A tyrosine sits partway along a strand of the target, the bacterial protein export ATPase SecA, at a site formed by that strand and a neighbouring glutamine-rich helix. The design facing it is a 91-residue minibinder. Every structure and every verdict on binding here comes from computation, not measurement.

Target sequence: MTTLSSSIADNVITYKVNDPINVDQFIHLLNRTSLGPRRPLDQRDTLAGMLTETDLLVTAWRGDELVGVARSVTDYHFCCYLSDLAVDETCQHGGIGRQLITHTAQQLKPQCRLILIAAPQAVDYYPKIGFETHPSAWHILAGDFLALKR

Starting binder: MSEKQRKFVEDVGKIAAKYDWRVSVLELPDEGFPTVAVFNDDAKVVVKPKDGDGELSVEGPAESVTIEVDEDDEDLDEIVEEVEEAIEELQ

The binder's first strand pairs with the target's through backbone hydrogen bonds: V23 to target N11 and I13, V25 to I13 and that tyrosine, Y15, and E27 to Y15 and V17. Binder L26 rests against target Y15 and H103, while a loop reaches the helix at Q99 and Q106. Each mutant is compared with the parent, the best design up to that point.

Replacing E with Q at position 59, in that binder loop, leaves predicted binding about the same. The glutamate only grazes target R98, whereas the glutamine settles against it, with no evident benefit. The starting design remains the parent.

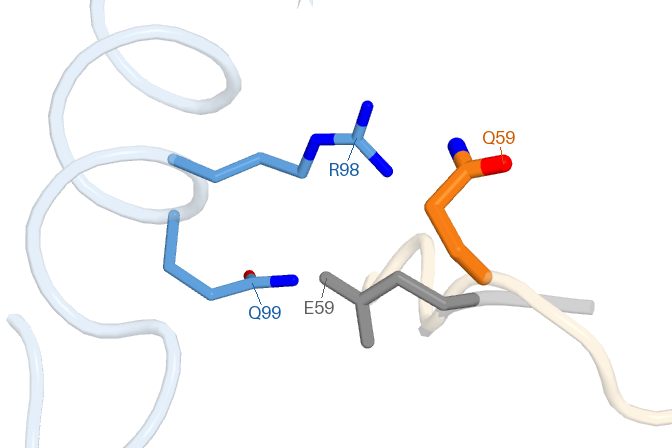
E to Q at position 59, with the old side chain gray, the new one orange, and target R98 and Q99 blue. In every panel, a dashed line is a polar contact in that particular model; the text follows the consensus of the predictions, so the two can differ.

R to N at position 22, on the first strand, comes out level in the prediction. Arginine hydrogen-bonds to the backbone of target G94, and the shorter asparagine merely brushes N11, so that bond seems dispensable.

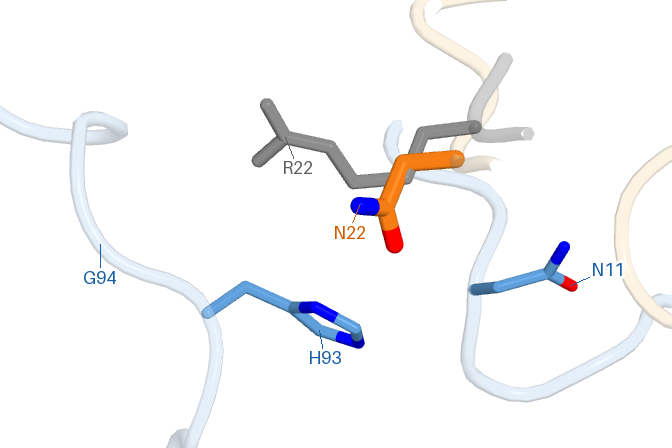
R to N at position 22, with target N11, H93 and G94.

S to L at position 24 is predicted to impair binding. The serine lies lightly against target I13 and Y15, while leucine reaches over to Q99. Despite that new contact, a bulky side chain may fit poorly in the middle of the paired strand.

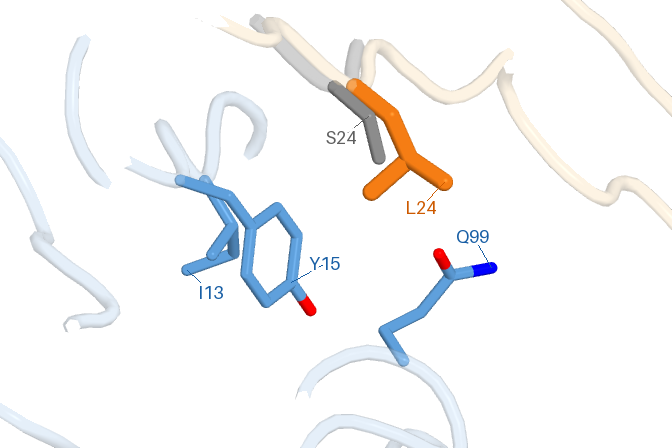
S to L at position 24, with target I13, Y15 and Q99.

In the binder's first helix, R to H at position 6 makes no real difference to predicted affinity. Neither residue keeps a contact with the target. Binder K14 comes away from target I8, apparently at little cost.

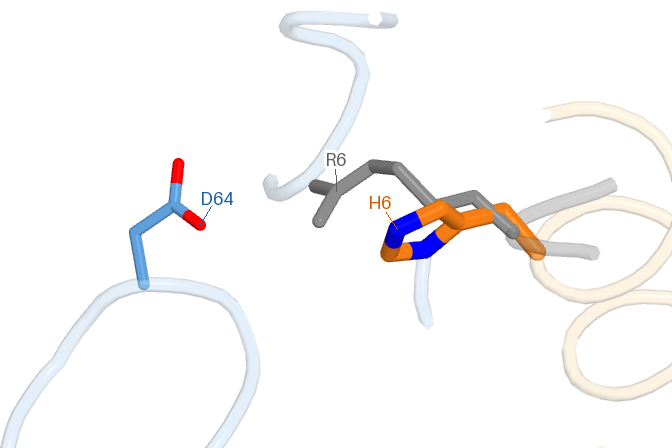
R to H at position 6, with target D64.

R to E at position 6 also ties with the parent in the prediction. Glutamate finds no lasting partner either, and tolerance of a reversed charge suggests this position lies outside the working interface.

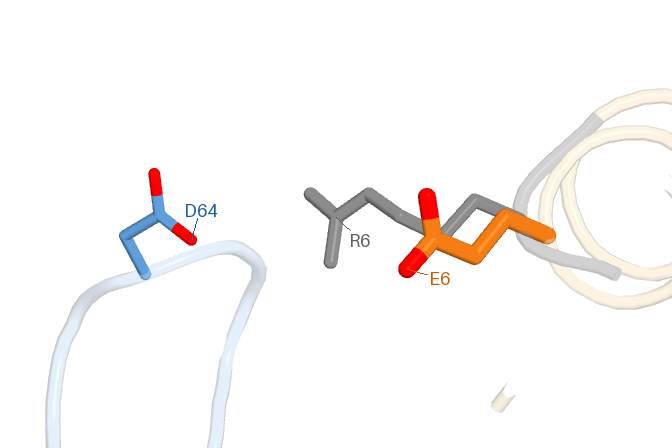
R to E at position 6, with target D64.

The mutant with V to M at position 23 is predicted to bind far worse. Methionine still contacts target V12 and pairs with I13, but its backbone bond to N11 is gone, as is the bond from binder G13 to N11. Compact, β-branched valine favors strand geometry, and the longer, flexible methionine probably unsettles this end of the pairing.

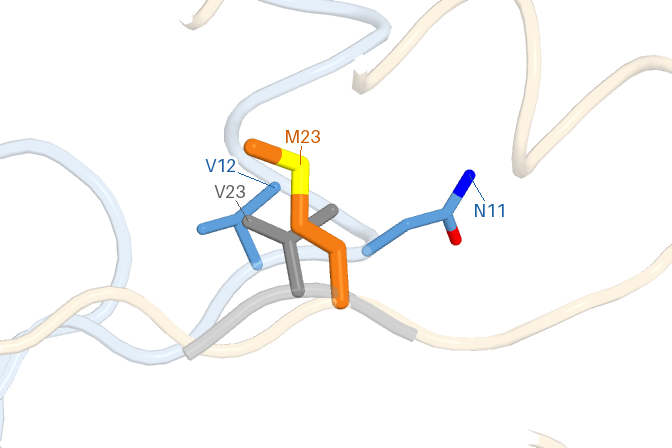
V to M at position 23, with target N11 and V12.

With V to T at position 58, expected affinity is essentially unchanged. These similarly shaped loop residues both just skim target Q99, and the added hydroxyl picks up no hydrogen bond to the target.

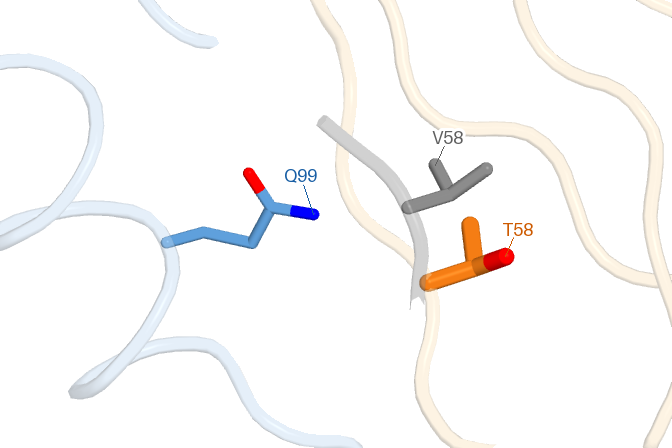
V to T at position 58, with target Q99.

K to E at position 14, in the first helix, is neutral in the prediction. Both side chains lean on target I8, presumably through their methylene groups, which would explain why the charge matters so little.

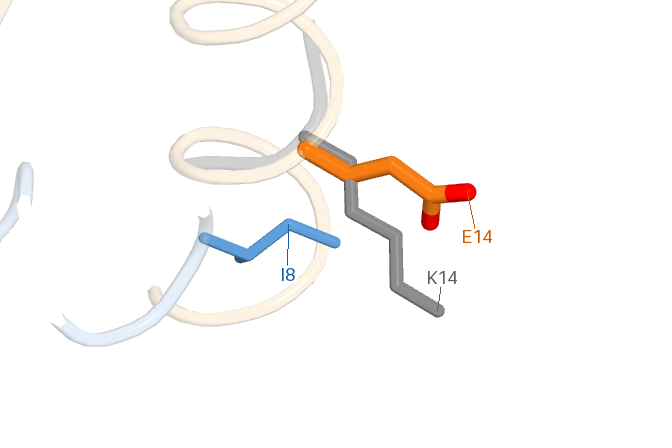
K to E at position 14, with target I8.

E to D at position 55 is predicted to improve binding. Aspartate retains the loop's backbone hydrogen bond to target Q106 and now also nestles against that residue. Nearby, binder E59 gains contact with target Q99 as S57 loses its backbone bond to it. The shorter side chain may let the loop sit more snugly on the helix. This mutant becomes the parent.

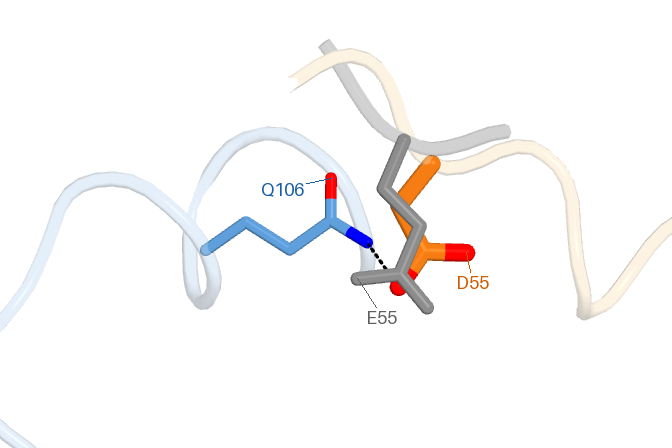
E to D at position 55, with target Q106.

P to N at position 29 comes out far behind in the prediction. The proline, just past the first strand, rests on target V17. The mutant cannot be placed reliably on the target, so its contacts are unknown, but the ring plausibly supplies both a nonpolar surface and a rigid exit from the strand.

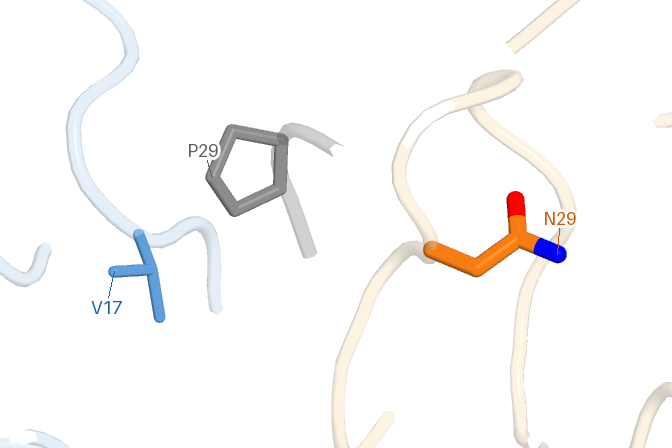
P to N at position 29, overlaid on the parent's pose, with target V17.

V to Y at position 58 is expected to enhance affinity. In the D55 parent, valine contacts target R98 and T102. Tyrosine gives up R98, stays against T102 and hydrogen-bonds through its backbone to Q99, so the ring may help by positioning the loop. Y58 is carried forward with D55 as the new parent.

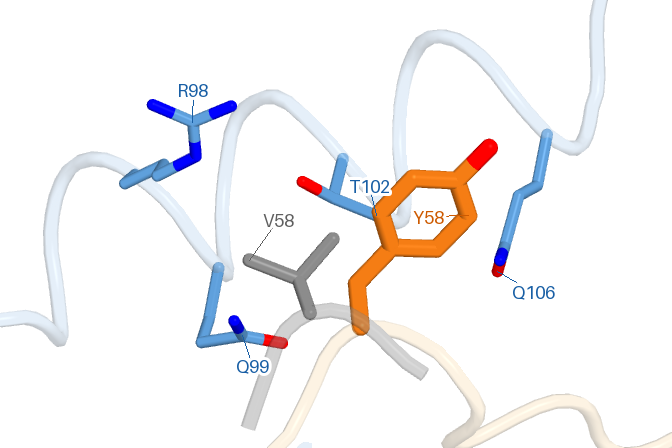
V to Y at position 58, with target R98, Q99, T102 and Q106.

Changing V to S at position 25 is expected to reduce affinity sharply. Valine occupies the centre of the pairing, bonded to target I13 and Y15 and lying against T14. With serine, no dependable binding arrangement emerges. It has the same backbone groups, so weaker strand preference and lost nonpolar bulk are the likely causes.

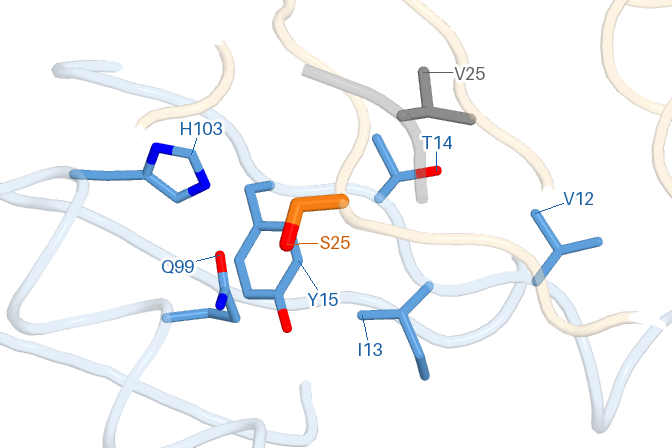
V to S at position 25, overlaid on the parent's pose, with target V12 through Y15, Q99 and H103.

L to F at position 56 is predicted to bind about as well as the parent. Leucine hardly reaches target H103, whereas phenylalanine lies against both Y15 and H103, and binder R22 regains its bond to the G94 backbone. Why these additions bring no gain is unclear, and the replacement is not kept.

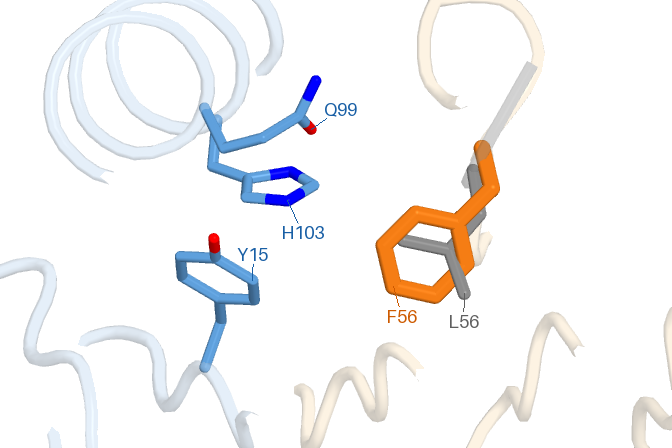
L to F at position 56, with target Y15, Q99 and H103.

L to P at position 56 falls behind in the prediction. Proline's backbone gains a hydrogen bond to target Q99, but binder Y58 loses its own, and D55 loses a hydrogen bond and its close fit with Q106. The constrained backbone probably bends the loop away from its favorable shape.

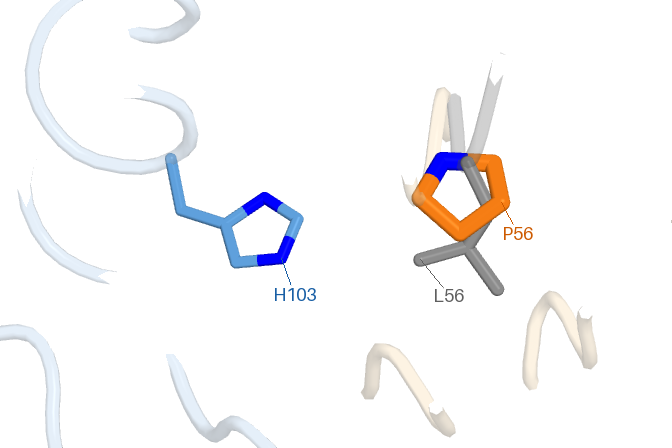
L to P at position 56, with target H103.

For E to Y at position 27, the predicted result is much worse binding. The backbone bonds to target Y15 and V17 survive, but the contacts with T14 and K16 disappear. A flexible acidic side chain likely suits this threonine and lysine surface better than a stiff, neutral ring.

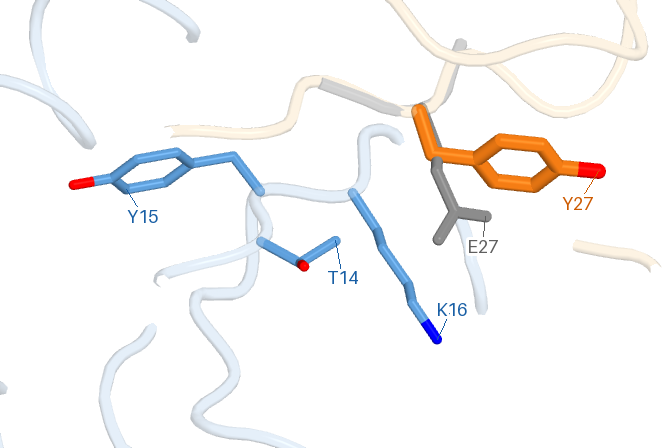
E to Y at position 27, with target T14, Y15 and K16.

R to Y at position 22 leaves computed binding roughly where it was. In this parent, arginine makes only glancing contact with target N11 and G94. Tyrosine sits more fully on N11, while hydrogen bonds from binder D55 to Q106 and E59 to Q99 drop out, perhaps offsetting it. The parent stands.

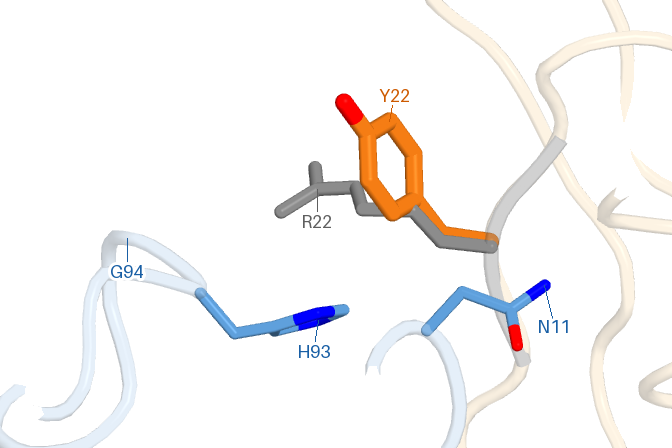
R to Y at position 22, with target N11, H93 and G94.

The best design combines E to D at position 55 with V to Y at position 58. Its interface is modelled with confidence, and it is predicted to bind far better than the start.

Final binder: MSEKQRKFVEDVGKIAAKYDWRVSVLELPDEGFPTVAVFNDDAKVVVKPKDGDGDLSYEGPAESVTIEVDEDDEDLDEIVEEVEEAIEELQ

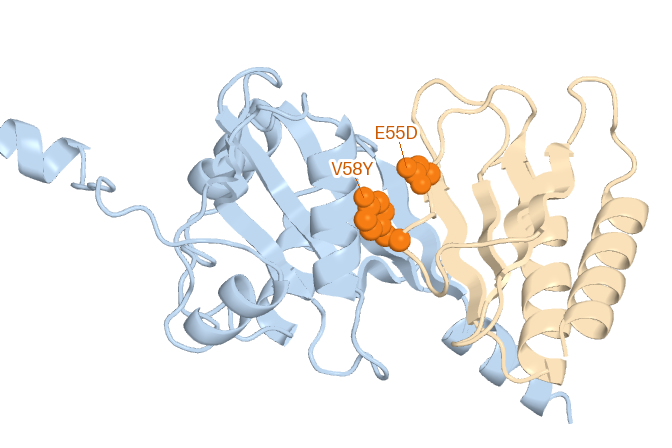
The final complex, with the target pale blue, the binder pale orange, and the replaced side chains D55 and Y58 as orange spheres.

The predictions favor, above all, a binder strand paired along target N11 to V17. That means compact, strand-forming valines at binder positions 23 and 25, a small residue at 24, glutamate at 27 beside target T14 and K16, and proline at 29 against V17. Binder L26 and L28 add nonpolar contacts, though no mutant tests them. Methionine at 23, leucine at 24, serine at 25, tyrosine at 27 and asparagine at 29 are all disfavored.

The predicted gains come from the binder loop facing target Q99, T102 and Q106, where a short aspartate at 55 and an aromatic tyrosine at 58 are preferred. Position 56 accepts leucine or phenylalanine, but proline is best avoided. Binder positions 6, 14, 22 and 59 tolerate the replacements tried. Across the site, an extra contact alone does not ensure better predicted binding, and the favored designs preserve the strand pairing while refining the loop's fit against the helix.